The target is PilP, a type IV pilus biogenesis protein from Cupriavidus; the sequence shown may cover only one domain.

Target: MMLAALRATAEAQNVRLAEAERTLADLETLLTSLPKATTQKAKEEISTSMQAARKTVATAKSTKVEVSALPVEFMTAEKSGISAFEKESVVIAGARHAVGARLPSGEVLVAVDPQSRTVVTDKRIVNVPN

Starting design, a 91-residue minibinder: NLSKEAKENPLAILLHIAPPGEFLNYIIDGKKAGVISMDDIRILLENPNSKKHRETLERMKKRFEKNREKILKEYGKEVVEFFEELFKEFL

This is the structural model for those sequences.
């Protein structure tokens, strides 16, 4: 049951990654038509964040894992450092990390199931039971 | 700290409120929740500090408020806080 739910979550994350790519492309198109009043500084800030988001999505796409082959670890909230589980992200040390991001541990976040308090990385499945 | 002109740009505000690399998640969630559309973002970017800009934000805020409880349940407190901060900065 938990593995099947995690596979469904991972498949949903693939759909969300495709949405992210499409949204990025749409935003990049809009940026080519920015009004004259937009300063160079504002343009650079937007472009930098768009580039960071694109890198995160590309990393998530390039990180292919077979969920059924990953080891499962159980740990406390304190040991995991995860303070919140969200649909496509986790919060660690006050910073949100989206699917595709490299976590402080060095692992790449592949999927999150907030209901079961479970994350999938490129190395393992981590469950943080209450 | 955003520059004065950057504060007049909704994407710059979104980037300031959201951690680097995370702003797409807020845009995607806002689209799924029916709070924003790509047309809304286009209008906001093309019409800074205009009547059309403010009218668009008011429509987005109305959609957000109508669906606040559903958004909280489906997307979480962080998404709700993101949109609250967006509307506070512009309205």
């Amino acid at each position: 049951m938990m593995l099947a739910a995690l596979r469904a979550t991972a498949e949903a994350q693939n759909v969300r990654l495709a949405e992210a790519e499409r949204t990025l492309a749409d935003l990049e198109t809009l940026l080519t038509s920015l009004p004259k009043a937009t300063t160079q500084k504002a343009k650079e800030e937007i472009s930098t964040s768009m580039q960071a988001a694109r890198k995160t999505v590309a990393t998530a796409k390039s990180t292919k894992v077979e969920v059924s082959a990953l080891p499962v670890e159980f740990m406390t909230a304190e040991k995991s450092g995860i303070s919140a589980f969200e649909k496509e992200s986790v919060v660690i040390a006050g910073a949100r990390h989206a699917v595709g991001a490299r976590l402080p541990s060095g692992e790449v976040l592949v999927a999150v199931d907030p209901q079961s308090r479970t994350v999938v990385t490129d190395k393992r499945i981590v469950n943080v039971p209450n | 700290n955003l520059s004065k002109e950057a504060k007049e740009n909704p994407l710059a505000i979104l980037l300031h409120i959201a951690p680097p690399g995370e702003f797409l998640n807020y845009i995607i969630d806002g689209k799924k929740a029916g709070v924003i559309s790509m047309d809304d973002i286009r209008i906001l970017l093309e019409n800074p500090n205009s009547k059309k800009h403010r009218e668009t934000l008011e429509r987005m805020k109305k959609r957000f408020e109508k669906n606040r409880e559903k958004i909280l349940k489906e997307y979480g407190k962080e998404v709700v806080e993101f949109f609250e901060e967006l509307f506070k900065e512009f309205l």

All structures and binding effects described here are computed predictions, and none is measured.

The binder lies mainly against the target's helices. In binder helix 3, F23 and L24 cover target T23, L24, S49, M50 and A53, while N25 and D29 make polar contacts with target R16. Helix 4 meets a hydrophobic strip of target L27, L30 and L34. Binder L15 rests against target I46 and S49, and binder E78 pairs with target R96 while lying near the like-charged E86.

## Design 1: K32T

K32T is predicted to be neutral and is not kept. Binder K32 forms a salt bridge with target E19 but also sits near the positive R16. Threonine gives up both attraction and repulsion, and binder K31 takes over the bridge, which may explain the even result.

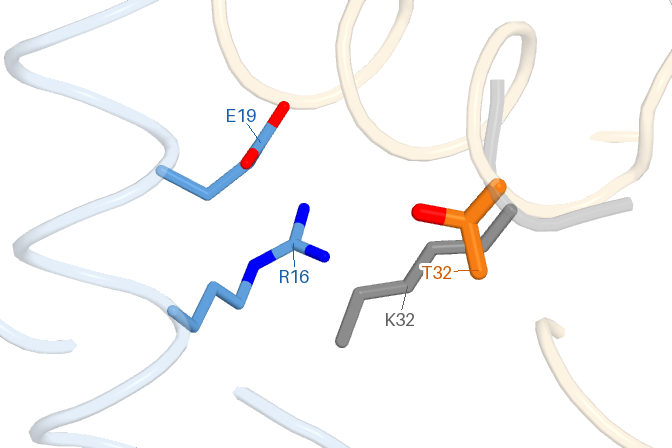
K32T beside target R16 and E19, with the old side chain gray, the new one orange and target residues blue. Here and below, any dashes link polar atoms that lie close in one sampled model; only those that persist from model to model count as bonds in the text.

## Design 2: G21Y

G21Y brings a predicted gain and becomes the best design so far. The glycine, in binder helix 3, only grazes target A52. Tyrosine reaches target A20, T56 and V57 on the helices, as well as E88 and V99. Its ring probably fills space that glycine leaves empty, outweighing the loss of binder K31's hydrogen bond to target T23.

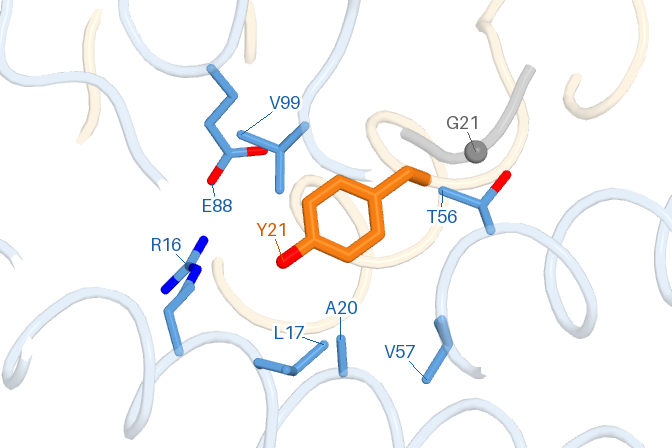
G21Y among target A20, T56, V57, E88 and V99, with the old binder laid onto the new pose.

## Design 3: L15V+P20G

L15V+P20G scores above the best design so far, and both mutations are carried forward. The shorter valine keeps target I46 and S49 and exchanges M50 for E45. Glycine gives up proline's packing against target A52 and A53 but makes a backbone hydrogen bond to S49. A more flexible loop may settle better on this helix, though neither mutation can be credited separately.

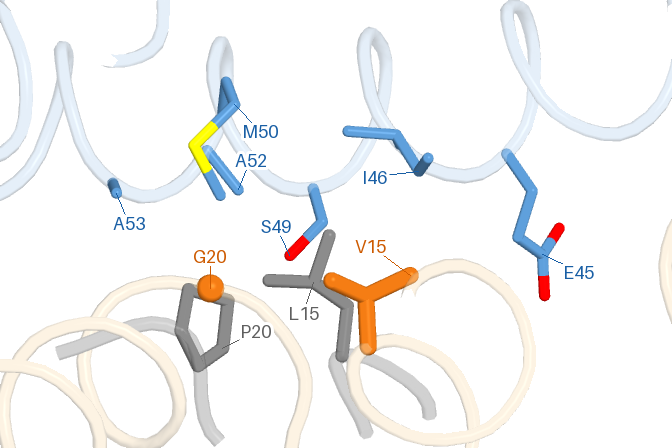
L15V+P20G along target E45, I46, S49, M50, A52 and A53.

## Design 4: L24Y

L24Y is expected to reduce affinity and is dropped. Binder L24 touches target L24 and A53; tyrosine adds A20, T23, L27 and M50. However, binder G20 loses its hydrogen bond to target S49, and binder A12 leaves target A42. The larger ring may shift its neighbors out of place despite touching more surface.

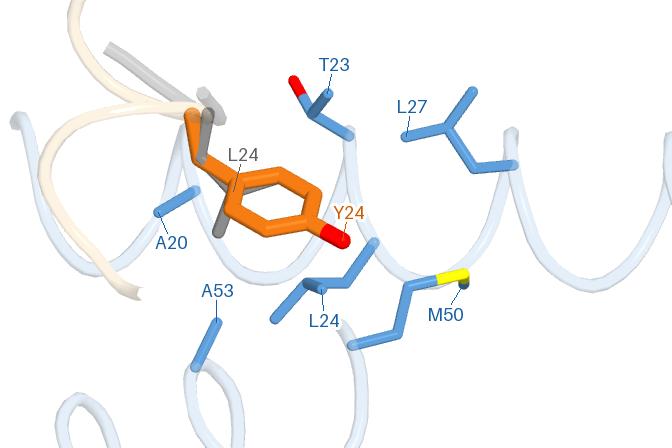
Binder L24Y facing target A20, T23, L24, L27, M50 and A53.

## Design 5: E78T

E78T gives a large predicted gain and is retained. By this stage E78, in binder helix 6, has no stable target partner. Threonine packs against target E86 and hydrogen-bonds to it, including through the backbone. Binder Y21 also gains contact with target V99 and G100, with a hydrogen bond to the V99 backbone. A small, neutral hydroxyl side chain plausibly approaches the acidic E86 more easily than another carboxylate can.

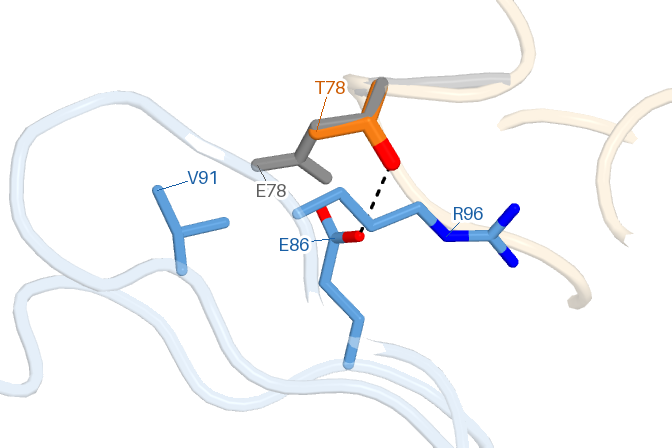
E78T near target E86, V91 and R96, with the old binder laid onto the new pose.

## Design 6: S3E

S3E scores level with the best design so far and is set aside. The binder's loop serine only brushes target K41, and glutamate finds no lasting contact despite its complementary charge. Binder E5 also loses its contact with K41, apparently at little cost.

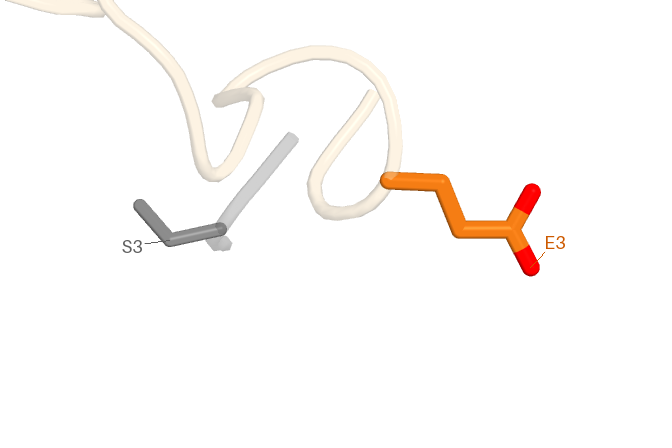
S3E with the old binder laid onto the new pose and no target residue near enough to draw.

## Design 7: L11I

L11I leaves predicted binding essentially unchanged, so leucine stays. Isoleucine turns a marginal contact with target I46 into real packing, and binder L45 gains a backbone hydrogen bond to target T38. Binder E46 meanwhile leaves target L34, and these shifts may offset one another.

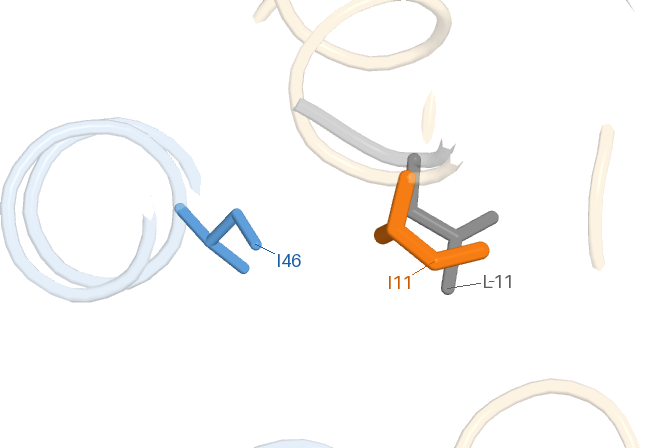
L11I next to target I46.

## Design 8: Y21G+L24F

Y21G+L24F scores far below the best design so far and is discarded. Removing the tyrosine forfeits packing against target T56, V57 and A98 through A101, along with the hydrogen bond to V99. Phenylalanine keeps leucine's partners and extends to target L27, A53 and V57. The earlier gain from G21Y points to the missing tyrosine as a likely cause, but bulk at binder position 24 may contribute.

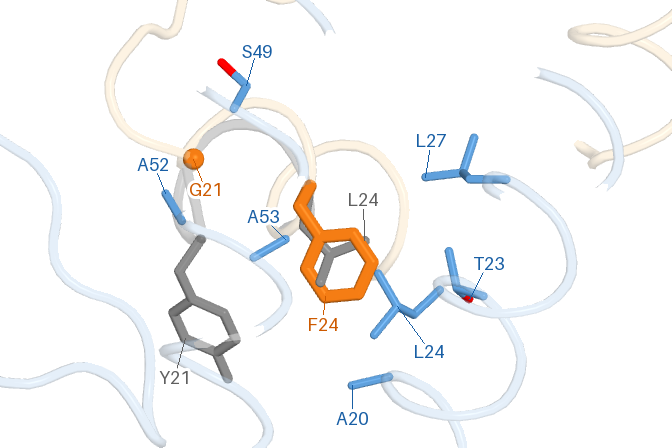
Y21G+L24F with target A20, T23, L24, L27, S49, A52 and A53.

## Design 9: V15R+H16K

V15R+H16K is predicted to impair binding severely, and neither mutation is kept. Arginine forms a salt bridge with target E45 but loses valine's hydrophobic contact with I46, while binder N9 and A12 come away from target A42. Binder position 16 has no stable contact with either side chain. Disrupted packing around helix 2 may cost more than the bridge returns, although the two mutations are not separated.

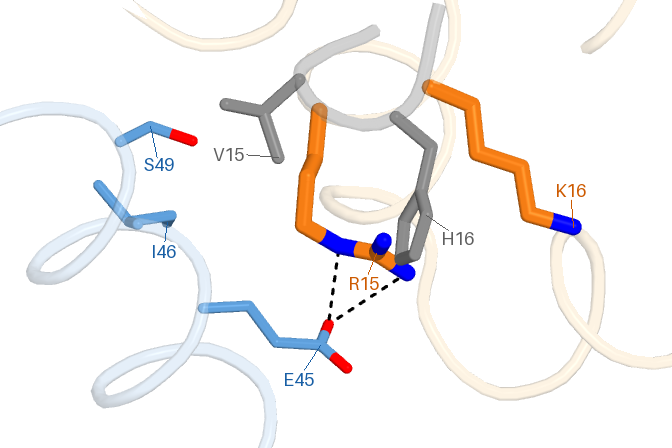
V15R+H16K near target E45, I46 and S49.

## Design 10: Y26E

Y26E produces a large predicted loss and is rejected. Binder Y26 lies against target R96, whereas glutamate makes no steady contact, even with an opposite charge available. Binder Y21 also loses its hydrogen bond to target V99 and its packing against G100 and A101. The aromatic ring probably offers arginine a broad surface and helps hold this part of helix 3 in place.

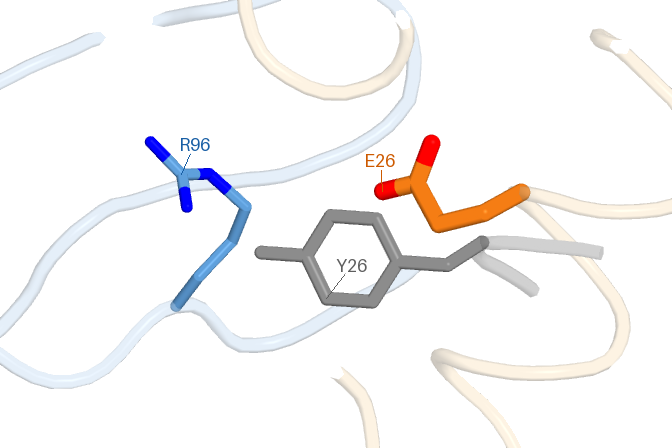
Y26E beside target R96.

## Design 11: L24V

With L24V, predicted affinity holds steady, and the best design so far stands. Valine touches the same target residues as leucine: A20, T23 and L24. This patch seems to accept a smaller aliphatic side chain more readily than the tyrosine tried earlier.

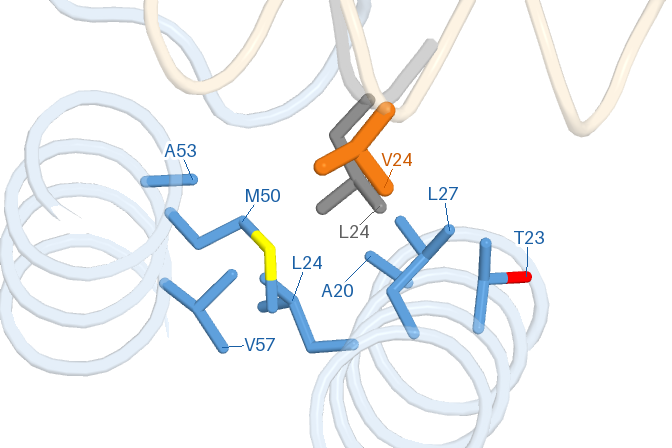
Binder L24V with target A20, T23, L24 and their neighbors.

## Design 12: E22F

E22F is predicted to be deleterious and is not adopted. Binder E22 lies along target R96, H97 and A98 and hydrogen-bonds to the A98 backbone. Phenylalanine touches target S89, R96 and A98, but its ring cannot make that bond. Neighboring binder Y21 also loses target V99 and G100, suggesting that the glutamate helps position it.

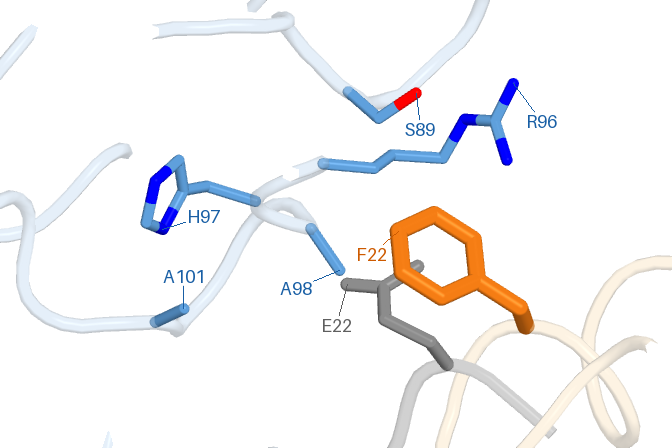
E22F against target S89, R96, H97, A98 and A101.

## Design 13: A6N

A6N makes no appreciable difference to predicted binding and is left out. The alanine, in binder helix 1, just skims target K41 and E45, and asparagine skims only E45. The position appears too peripheral for this change to matter.

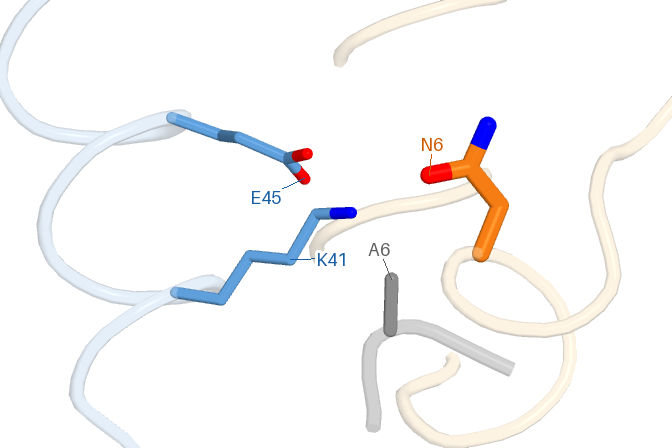
A6N near target K41 and E45.

## Design 14: I28W

I28W scores below the best design so far, so isoleucine remains. Binder I28 fits against target R16, E19, A20 and T23. Tryptophan adds a hydrogen bond to E19 but loses A20 and T23, and binder K32 no longer forms its salt bridge with target E19. The compact, branched side chain seems to match this helical surface better.

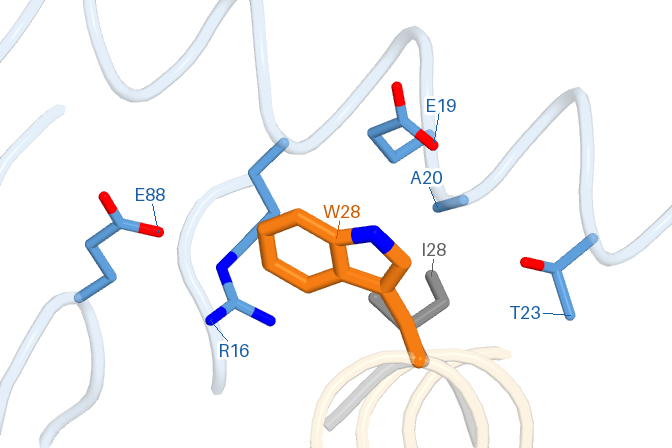
I28W with target R16, E19, A20, T23 and E88.

## Design 15: G20A+Y21G

G20A+Y21G is expected to reduce affinity sharply and is dropped. Binder position 20 loses its backbone hydrogen bond to target S49, and position 21 again loses its packing and its bond to target V99. Both new residues make only glancing contact around target S49 and A52. Tyrosine removal probably explains much of the loss; the effect of alanine alone is unknown.

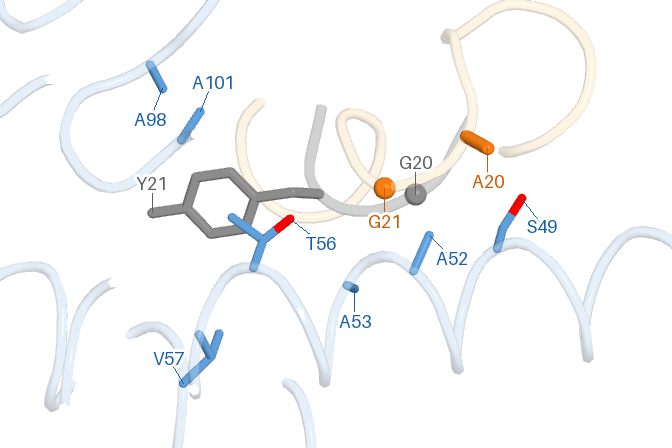
G20A+Y21G with target S49, A52, A53, T56, V57, A98 and A101.

## Design 16: E22P

A predicted loss follows from E22P, and glutamate is kept. Proline retains neither the packing along target R96 to A98 nor the hydrogen bond to the A98 backbone. A new hydrogen bond from binder T78 to target R96 evidently falls short of compensating. As with E22F, the missing bond to A98 is a plausible cause.

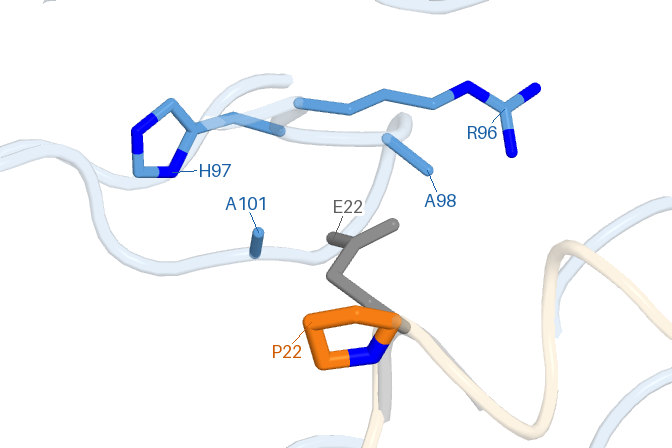
E22P beside target R96, H97, A98 and A101.

## Design 17: G20F+I28F

G20F+I28F is predicted to be strongly deleterious and is discarded. Beforehand, binder G20 hydrogen-bonds to target S49, and binder I28 sits against target R16, E19, A20 and T23. The mutant cannot be placed reliably on the target, so its contacts offer no explanation. Crowding by either ring is only a possibility.

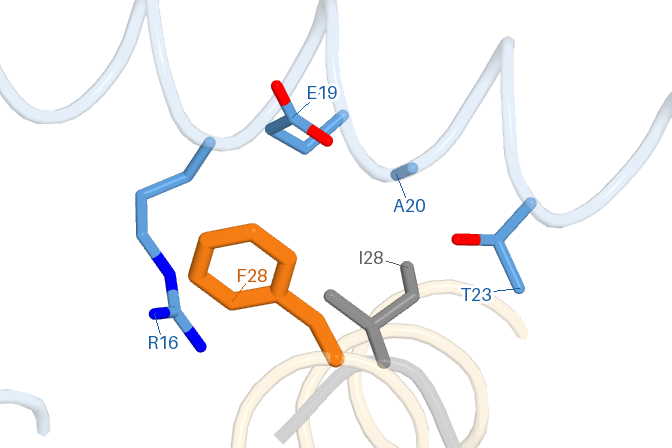
The I28F mutation with target R16, E19, A20 and T23.

## Design 18: S3T

S3T is neutral in the prediction and is not carried forward. Threonine packs against target K41, which serine hardly reaches. Together with S3E, this suggests that binder position 3 contributes little.

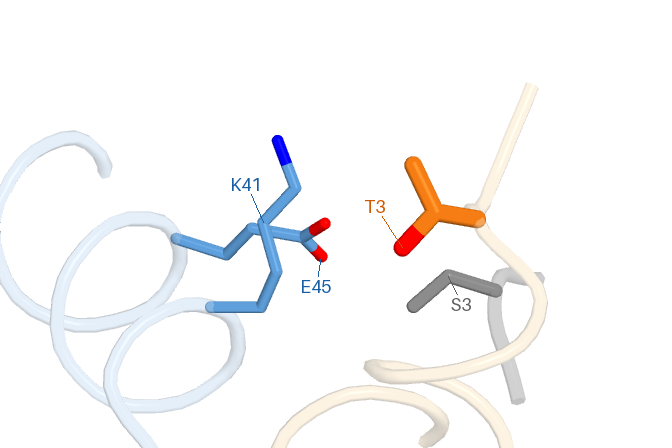
S3T near target K41 and E45.

## The final design and what the target favors

The best design overall is design 5, which carries L15V+P20G+G21Y+E78T. It scores far above the starting design, and its interface is predicted with confidence.

Final sequence: NLSKEAKENPLAILVHIAPGYEFLNYIIDGKKAGVISMDDIRILLENPNSKKHRETLERMKKRFEKNREKILKEYGKTVVEFFEELFKEFL

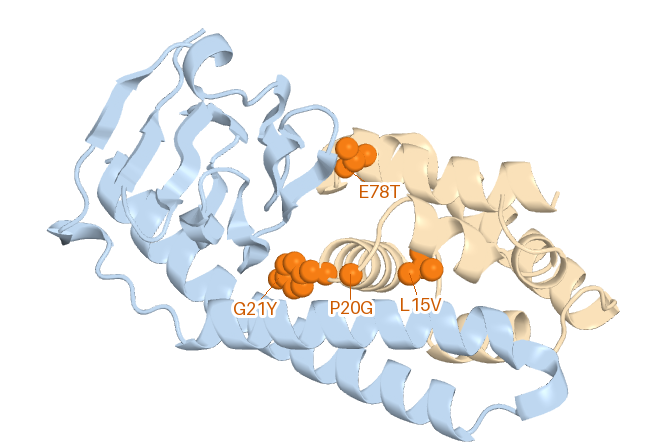
The whole final complex, with the target pale blue, the binder pale orange and side chains that differ from the start as orange spheres.

The predictions favor a binder that covers the target's helices and also reaches its strands and loops around E86 and R96 to A101. Binder helix 3 carries much of this interface. Tyrosine at position 21 spans both regions, glutamate at 22 hydrogen-bonds to the target A98 backbone, and tyrosine at 26 rests against target R96. At binder position 78, a small, neutral hydrogen-bonding residue, threonine, is strongly preferred over glutamate opposite target E86.

Against the helices, the predictions favor compact aliphatic side chains: leucine or valine at binder position 24, isoleucine at 28, and valine at 15 together with glycine at 20. Binder N25 and D29 engage target R16, and helix 4 covers the target's leucine strip, though no mutation tests these residues.

The changes to avoid, by these predictions, are removing either interface tyrosine, giving up the hydrogen bond at binder position 22, placing large aromatic rings at 24 or 28, and trading established packing for a seemingly complementary charge. The substitutions tried at binder positions 3, 6, 11 and 32 offer no predicted advantage.